# Nanobody edits against a Rubinisphaera head-to-tail stopper

The starting design was a 114-residue nanobody (VHH) set against a head-to-tail stopper from Rubinisphaera, possibly one domain of that protein. All structures and outcomes here were computed predictions, not measurements.

Target sequence: MTLSPQISADMELMLSDWQRPVTYRVVSAERDVAQQRLTETFTDVELQGMVGPVVHEADRRTAGQASNPELEVLVRESDLPADAPQLTDRVVMDGDEYQLRDFQPDARTGLVSLTVVRR

Starting binder: QVQLQESGGGLVQAGGSLRLSCAASGSIDSSYLMGWYRQAPGKQREFVAISYRSLRFYAGSVKGRFTISRDNAKNTVYLQMNSLEPEDTAVYYCNVITDRQEYWGQGTQVTVSA

The predicted pose of the binder on its target:
């Protein structure tokens, strides 16, 4: 599906206005048999993302009190590394690391919605 | 196929508020682009607001006064218009961009008197 020129232009203005630097972190875990532990290695990709709250009406009161709230990070699928997204991946923004909880690609827009929570 | 019906327009004095609704005939998905445009007499249709997932974007002339929202359970998108000015007078159209097509409503008239 192709967006009409007007809608595509308005969407691009939205993305340009709200985008901010985001580090997408691919996490690989290798078993160190000698020490019986997992060793994590990271591959970081710098990209632009659009960040907003994940708000459900039932959860509004609890989001501000006890647990780290979930955030939605929208990124262009073409900016993601190969084989991303995966639930083992992380996102780094403003010096904070976030664990990926869920993701939903959208072929119409070329965006991927990442649901993340601060580690 | 999606059919869209706007409602909530009318006559209001400057400084007043209106809430526009756009009911869709089918299920709306959180990933659909949904928005509002307006057209005053003798002018081209102009962008007002767009919603995509958690993102909202507004024309500069309405930012801070208008709020777009959606209720997927009711298949409806809203435009809350506060602090209305005579320059907001126009026919307001909603649109929905599904996974397949772009749909537009028939429009609802908003008139703001001084």
């Amino acid at each position: 599906m192709t967006l009409s020129p007007q809608i595509s232009a308005d969407m691009e203005l939205m993305l340009s206005d709200w985008q901010r630097p985001v580090t997408y972190r691919v996490v690989s875990a290798e078993r160190d048999v000698a020490q019986q532990r997992l060793t994590e290695t990271f591959t970081d990709v710098e990209l632009q993302g659009m960040v907003g709250p994940v708000v459900h009406e039932a959860d509004r009161r609890t989001a501000g009190q006890a647990s780290n709230p979930e955030l939605e990070v929208l990124v262009r699928e073409s900016d993601l590394p190969a084989d991303a997204p995966q639930l083992t991946d992380r996102v780094v923004m403003d010096g904070d690391e976030y664990q990926l909880r869920d993701f939903q690609p959208d072929a119409r827009t070329g965006l991927v919605s990442l649901t993340v929570v601060r580690r | 196929q999606v059919q869209l019906q706007e409602s909530g327009g009318g006559l209001v004095q400057a400084g007043g508020s209106l809430r526009l609704s756009c009911a869709a005939s089918g299920s709306i998905d959180s990933s659909y682009l949904m928005g509002w445009y307006r057209q005053a007499p003798g002018k081209q249709r102009e962008f007002v607001a767009i919603s995509y997932r958690s993102l909202r974007f507004y024309a500069g002339s309405v930012k801070g006064r208008f709020t777009i929202s959606r209720d997927n359970a009711k298949n409806t998108v809203y435009l809350q218009m506060n602090s209305l000015e005579p320059e907001d007078t126009a026919v307001y159209y909603c649109n929905v961009i599904t996974d397949r097509q772009e749909y537009w409503g028939q429009g609802t008239q908003v008139t703001v008197s001084a």

Numbering runs sequentially along each chain, without an antibody numbering scheme. Edits always refer to the binder.

The binder's framework residues Tyr37 and Phe47 lay against target Asp10, in the N-terminal helical region. CDR2 stretched from there to the strands bearing target Glu72 and Leu74, with binder Tyr52 hydrogen-bonding to target Asp106 and Thr109. CDR1 and CDR3 both met target Arg108, and CDR3 also reached the target's N-terminus. Each candidate was compared with the parent sequence, the best design up to that point.

## 1. p.Ser54Thr

In CDR2, Ser54 rested on target Gly52 and hydrogen-bonded to target Glu72. The predicted effect of p.Ser54Thr on binding was negative. Threonine kept the hydrogen bonds but packed against Glu72 instead of Gly52, suggesting that its extra methyl group fitted awkwardly.

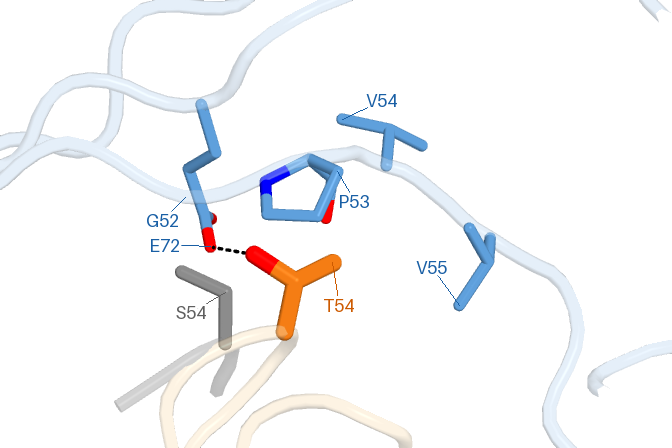
p.Ser54Thr near target Gly52 and Glu72, with the old side chain gray, the new one orange and target residues blue. Only one of the repeated predictions is pictured each time, with dashes for its possible hydrogen bonds; a bond that most other predictions lack is treated as absent in the text.

## 2. p.Glu102His

Glu102, in CDR3, formed a hydrogen bond with target Ser4. With p.Glu102His, predicted affinity fell sharply. The binder could not be placed reliably, perhaps because a ring could not replace the flexible carboxylate.

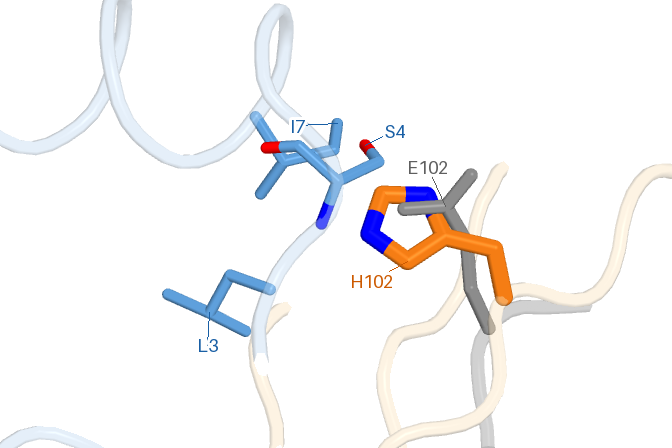
p.Glu102His overlaid on the parent's pose, near target Leu3, Ser4 and Ile7.

## 3. p.Tyr32Asp + p.Leu55Lys + p.Arg100Ser

Tyr32 (CDR1) and Arg100 (CDR3) only grazed target Arg108 and Met1, respectively, while Leu55 (CDR2) packed against target Met14, Met50 and Leu74. Following these edits, the complex showed impaired predicted binding.

Asp32 gained a salt bridge to target Arg108, and Ser100 stayed peripheral. Lys55 hydrogen-bonded to the backbone of target Val51 but lost Met14. A charge in this hydrophobic patch may have been costly, though no edit was tested alone.

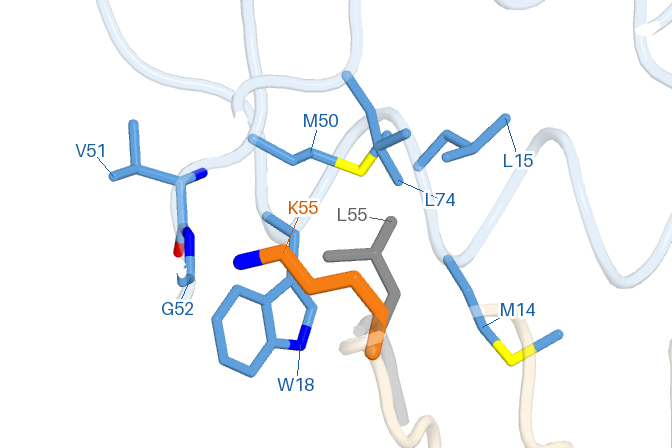
p.Leu55Lys among target Met14, Met50, Val51 and Leu74.

## 4. p.Thr98Ile

Thr98, in CDR3, made a backbone hydrogen bond with target Arg108. With p.Thr98Ile in place, the binder was predicted to bind much worse. No dependable pose emerged. A backbone contact does not explain this, although threonine may have helped shape the loop.

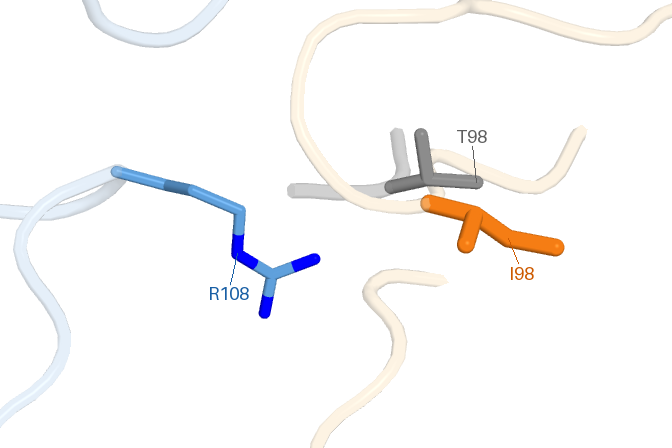
p.Thr98Ile beside target Arg108.

## 5. p.Arg53Gly + p.Ile97Phe + p.Glu102Asp

Arg53 (CDR2) formed a salt bridge with target Glu72, hydrogen-bonded to target Gln104 and lay against target Ser113. Ile97 (CDR3) touched target Met1, Ile7 and Arg108, and Glu102 bonded to target Ser4. This variant's modelled engagement with the target faded greatly. Its placement was uncertain, and the loss could not be assigned to one edit.

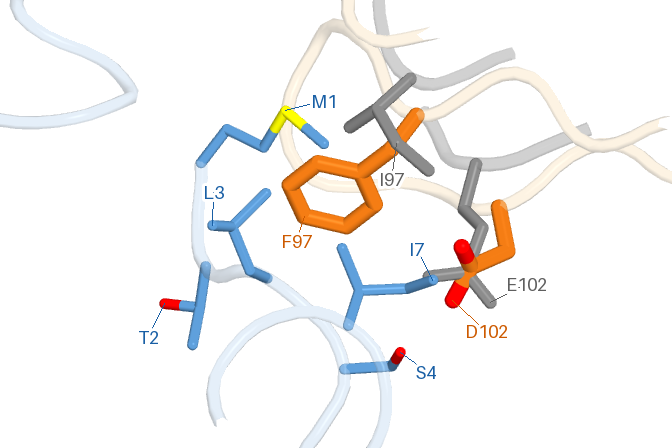
p.Glu102Asp and p.Ile97Phe overlaid on the parent's pose, near target Met1, Ser4 and Ile7.

## 6. p.Ile97Phe + p.Asp99Asn + p.Glu102Asp

All three edits lay in CDR3, where Ile97 and Glu102 held the target's N-terminal segment and Asp99 brushed target Met1 and Arg108. The complex was predicted to bind far less tightly than with the parent sequence. Again no pose was convincing. The shared edits at 97 and 102 may have disturbed the loop in this setting.

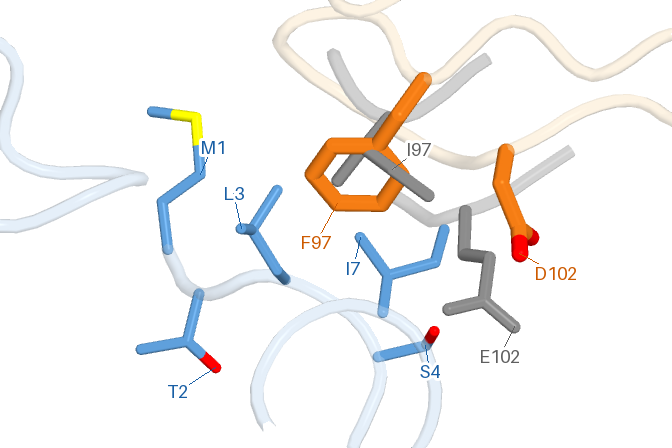
p.Ile97Phe and p.Glu102Asp near target Met1, Leu3, Ser4 and Ile7.

## 7. p.Ser31Thr

Ser31, in CDR1, made a backbone hydrogen bond with target Arg108. The computed effect of p.Ser31Thr on binding was negative. Threonine retained that bond, so the contacts left the decline unexplained.

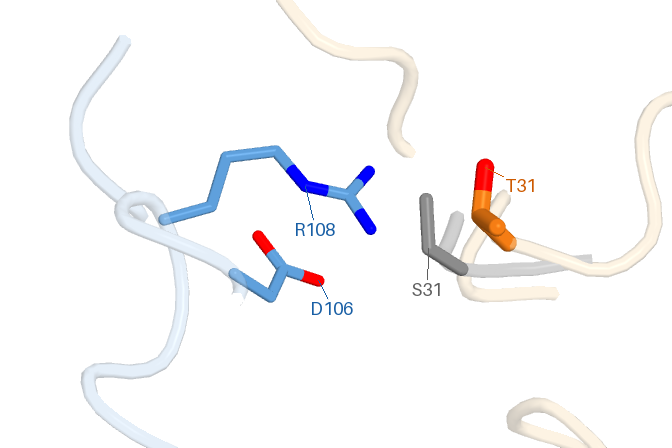
p.Ser31Thr near target Asp106 and Arg108.

## 8. p.Phe57Lys

Phe57, in CDR2, covered Leu13, Met14 and Asp17 on the target's helix. With p.Phe57Lys, expected affinity fell.

Lysine kept Met14 and formed a salt bridge with Asp17, but left Leu13. Binder Tyr37 also lost target Ile7, and binder Glu102 lost target Ser4. The new charge pair apparently did not offset these losses.

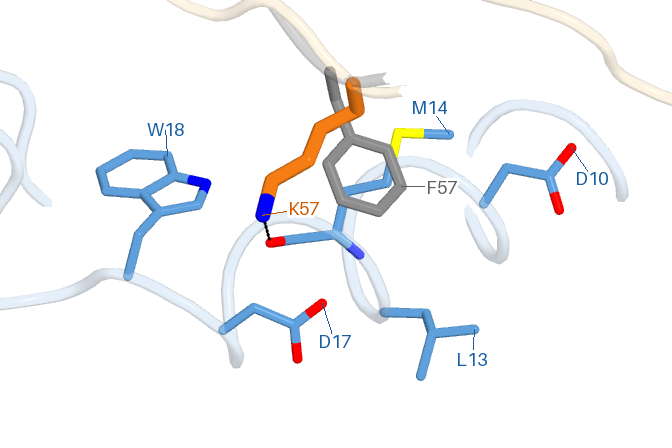
p.Phe57Lys beside target Leu13, Met14 and Asp17.

## 9. p.Thr98Glu

This edit returned to Thr98 and its backbone bond with target Arg108. Following p.Thr98Glu, modelled binding was severely impaired. Despite the nearby positive charge, glutamate gave no reliable pose. Both a hydrophobic and an acidic replacement had now failed, consistent with a structural role for threonine.

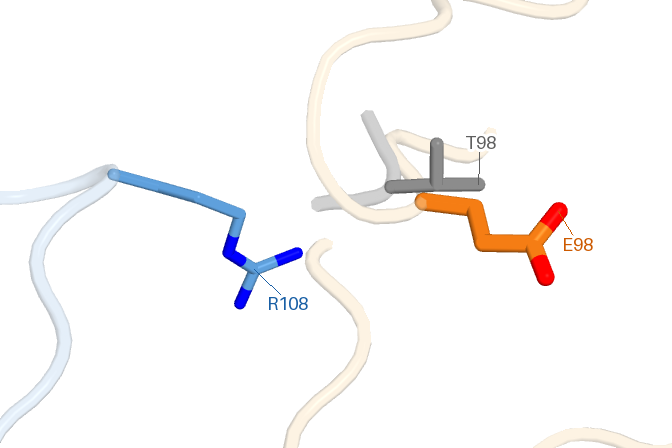
p.Thr98Glu beside target Arg108.

## 10. p.Arg53Gly

Arg53, which contacted target Glu72, Gln104 and Ser113, was now edited alone. With glycine in place, the binder was expected to bind much worse. Its position became uncertain, probably because glycine removed the side-chain contacts and loosened CDR2. This edit alone could have accounted for candidate 5.

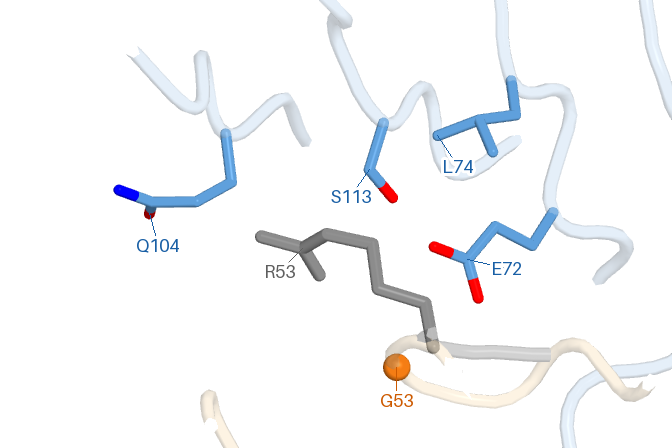
p.Arg53Gly near target Glu72, Gln104 and Ser113.

## 11. p.Arg53His

Here histidine replaced Arg53, the salt-bridge partner of target Glu72. The variant's predicted engagement faded. His53 still packed against target Glu72 and Ser113, but lacked the salt bridge and the bond to target Gln104. Packing seemingly preserved the pose without replacing those polar contacts.

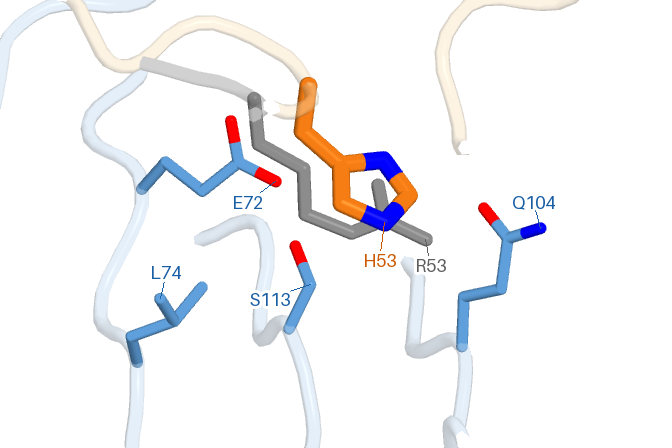
p.Arg53His near target Glu72, Gln104 and Ser113.

## 12. p.Tyr32Ile + p.Leu33Phe + p.Arg53Asn

In CDR1, Tyr32 skimmed target Arg108 and Leu33 lay on target Met11, while Arg53 paired with target Glu72. The complex was modelled as binding far less tightly than with the parent sequence.

The binder shifted. Ile32 packed on target Arg108 and Thr109, and Phe33 added Thr109, but Asn53 made no contact with Glu72. Binder Tyr37 lost target Ile7 and Asp10, and binder Glu102 approached the like-charged Asp10. These changes probably outweighed the added packing.

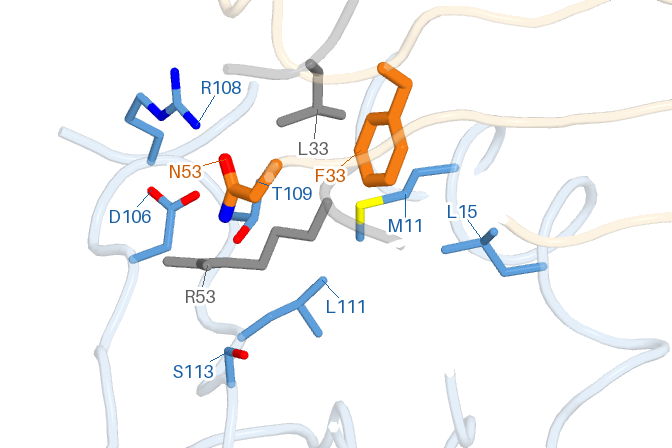
p.Leu33Phe and p.Arg53Asn near target Met11, Asp106, Arg108 and Thr109.

## 13. p.Phe57Asn

This edit revisited Phe57, which lay across target Leu13, Met14 and Asp17. The predicted effect of p.Phe57Asn on binding was positive.

Asparagine kept Met14 and hydrogen-bonded to Asp17. Binder Ile50 gained contact with target Asp10, though binder Ser54 lost its backbone bond to target Glu72. A compact, neutral amide may have suited this partly polar surface better than a ring or a long lysine. This candidate became the parent sequence.

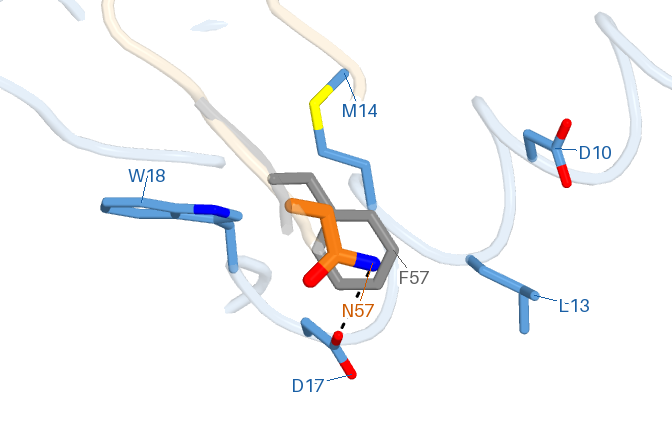
p.Phe57Asn beside target Leu13, Met14 and Asp17.

## 14. p.Glu102Asp

In the new parent sequence, Glu102 still hydrogen-bonded to target Ser4. With p.Glu102Asp, computed affinity fell. Aspartate lost the bond and only brushed target Met1 and Ile7. It had the same charge but, being one carbon shorter, probably lacked the reach.

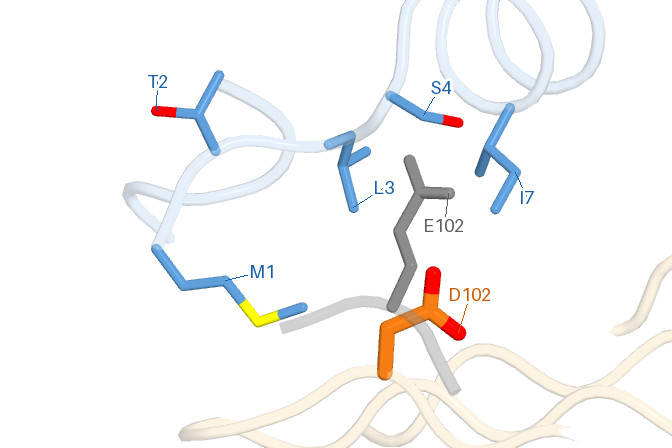
p.Glu102Asp near target Met1, Ser4 and Ile7.

## 15. p.Asp99Asn + p.Gln101Arg + p.Glu102Asp

In CDR3, Asp99 lightly touched target Met1 and Arg108, Gln101 had no consistent partner, and Glu102 bonded to target Ser4. Following these edits, predicted binding was impaired.

All three new residues made only glancing contacts. Binder Lys63 gained a salt bridge to target Asp17, but binder Tyr37 and Ile50 lost packing. As in candidate 14, the missing Ser4 bond may have contributed.

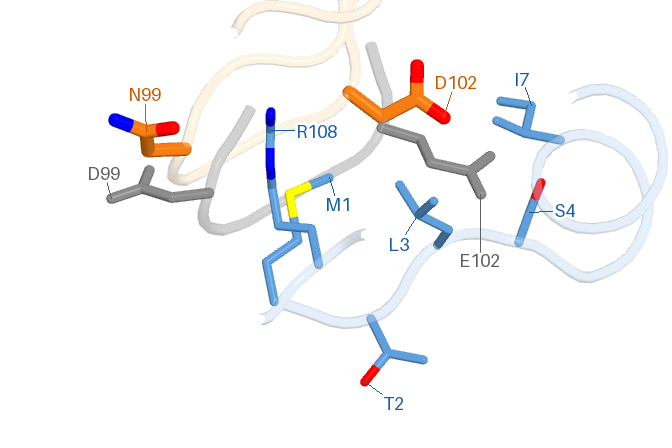
p.Glu102Asp and p.Asp99Asn near target Met1, Ser4 and Arg108.

## 16. p.Leu33Phe + p.Arg53Asn + p.Ile97Phe

Leu33 touched target Met11, and Arg53 paired with target Glu72 among other contacts. Ile97 packed on target Ile7 and made a backbone bond with target Arg108. With these edits in place, the binder was predicted to bind better.

The pose shifted. Phe33 contacted target Met11, Trp18, Leu74, Thr109 and Leu111, while Phe97 contacted target Leu3, Ser4, Ile7, Met11 and Thr109. Asn53 hydrogen-bonded to Glu72. Binder Asp29 and Arg45 gained salt bridges to target Arg108 and Asp10, respectively, although binder Tyr37 and Phe47 lost contacts.

The two rings plausibly filled the hydrophobic surface around Met11 together. Each edit had appeared in a losing combination, so the gain seemed to depend on context, possibly including Asn57. All three were carried into the parent sequence.

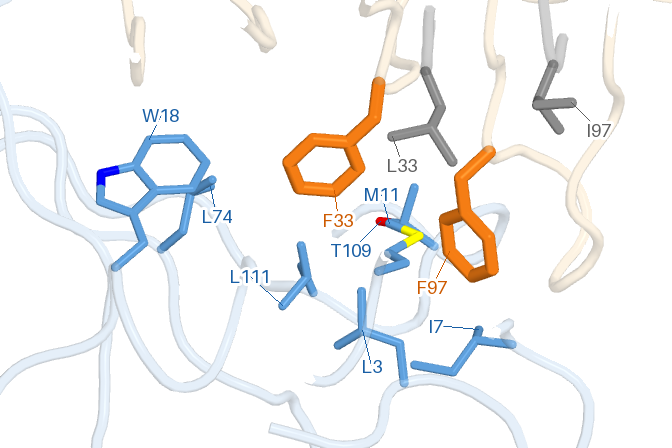
p.Leu33Phe and p.Ile97Phe among target Ile7, Met11, Trp18, Thr109 and Leu111.

## 17. p.Asn57Phe + p.Phe97Ile + p.Arg100Gly

Asn57 now rested on target Trp18, Phe97 spread from target Leu3 to Thr109, and Arg100 made backbone bonds with target Ser4 and Arg108. This variant's predicted engagement faded sharply.

Phe57 added target Met50, but Ile97 kept only target Met11, and Gly100 merely grazed target Gln6. Binder Phe33 and Leu55 both lost Trp18. Reduced packing and a looser CDR3 were likely causes, though the edits could not be separated.

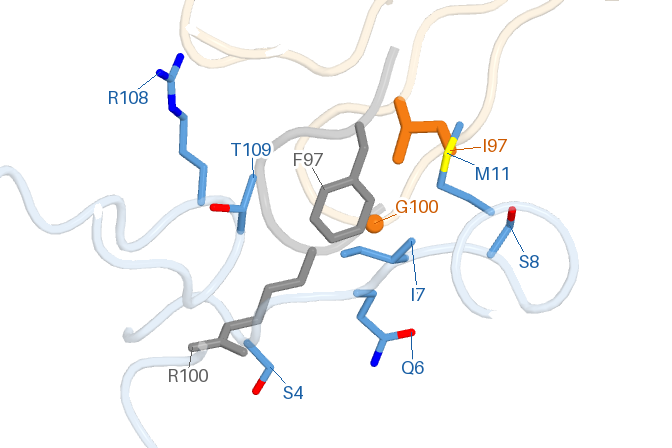
p.Phe97Ile and p.Arg100Gly near target Ser4, Ile7, Met11 and Arg108.

## 18. p.Ser54Asp

Ser54 now lay against target Val54 and hydrogen-bonded to the backbone of target Val55. The p.Ser54Asp complex was predicted to bind far less tightly than with the parent sequence.

Aspartate kept the bond but lost Val54, and binder Phe97 lost target Leu3 and Ser4. As with threonine earlier, a larger side chain may have fitted poorly, here compounded by a negative charge near target Glu72.

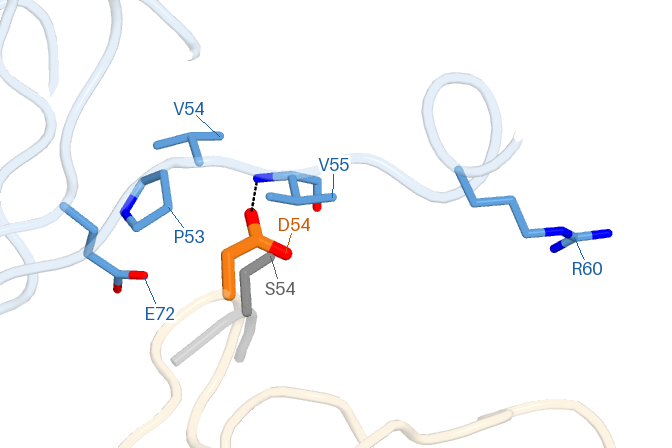
p.Ser54Asp near target Val54, Val55 and Glu72.

## What the predictions favored

The best design was candidate 16, carrying p.Leu33Phe + p.Arg53Asn + p.Phe57Asn + p.Ile97Phe. Its predicted binding was far better than the starting design's, with a confidently modelled interface.

Final binder: QVQLQESGGGLVQAGGSLRLSCAASGSIDSSYFMGWYRQAPGKQREFVAISYNSLRNYAGSVKGRFTISRDNAKNTVYLQMNSLEPEDTAVYYCNVFTDRQEYWGQGTQVTVSA

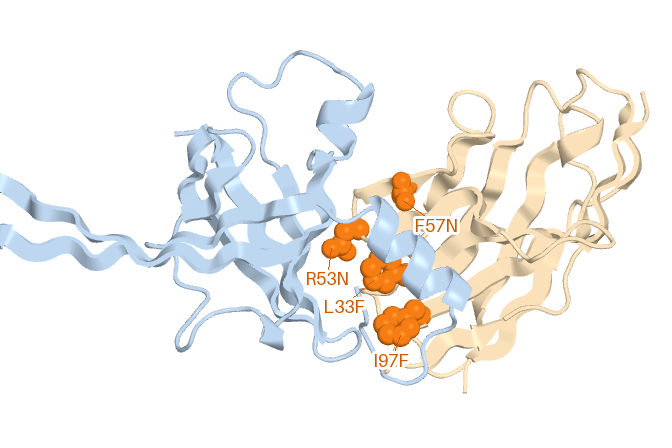
The final complex, with the target pale blue, the binder pale orange and side chains that differ from the start as orange spheres.

The predictions favored a hydrophobic center, with binder Phe33 and Phe97 together around target Met11, and binder Leu55 against target Trp18, Met50 and Leu74. Compact, neutral polar residues suited the rest of the edited CDR2 positions: Asn53 at target Glu72, Ser54 by target Val55 and Asn57 on target Trp18.

Around this center, binder Asp29 and Asp99 paired with target Arg108, binder Arg45 with target Asp10, and binder Tyr52 with target Asp106. Position 102 favored a full-length glutamate, which in the final pose bonded to target Ser8.

The predictions disfavored replacing binder Thr98, enlarging Ser31 or Ser54, and placing glycine or histidine at 53, lysine at 57, or histidine or aspartate at 102. They also cautioned against adding a salt bridge at the expense of existing packing.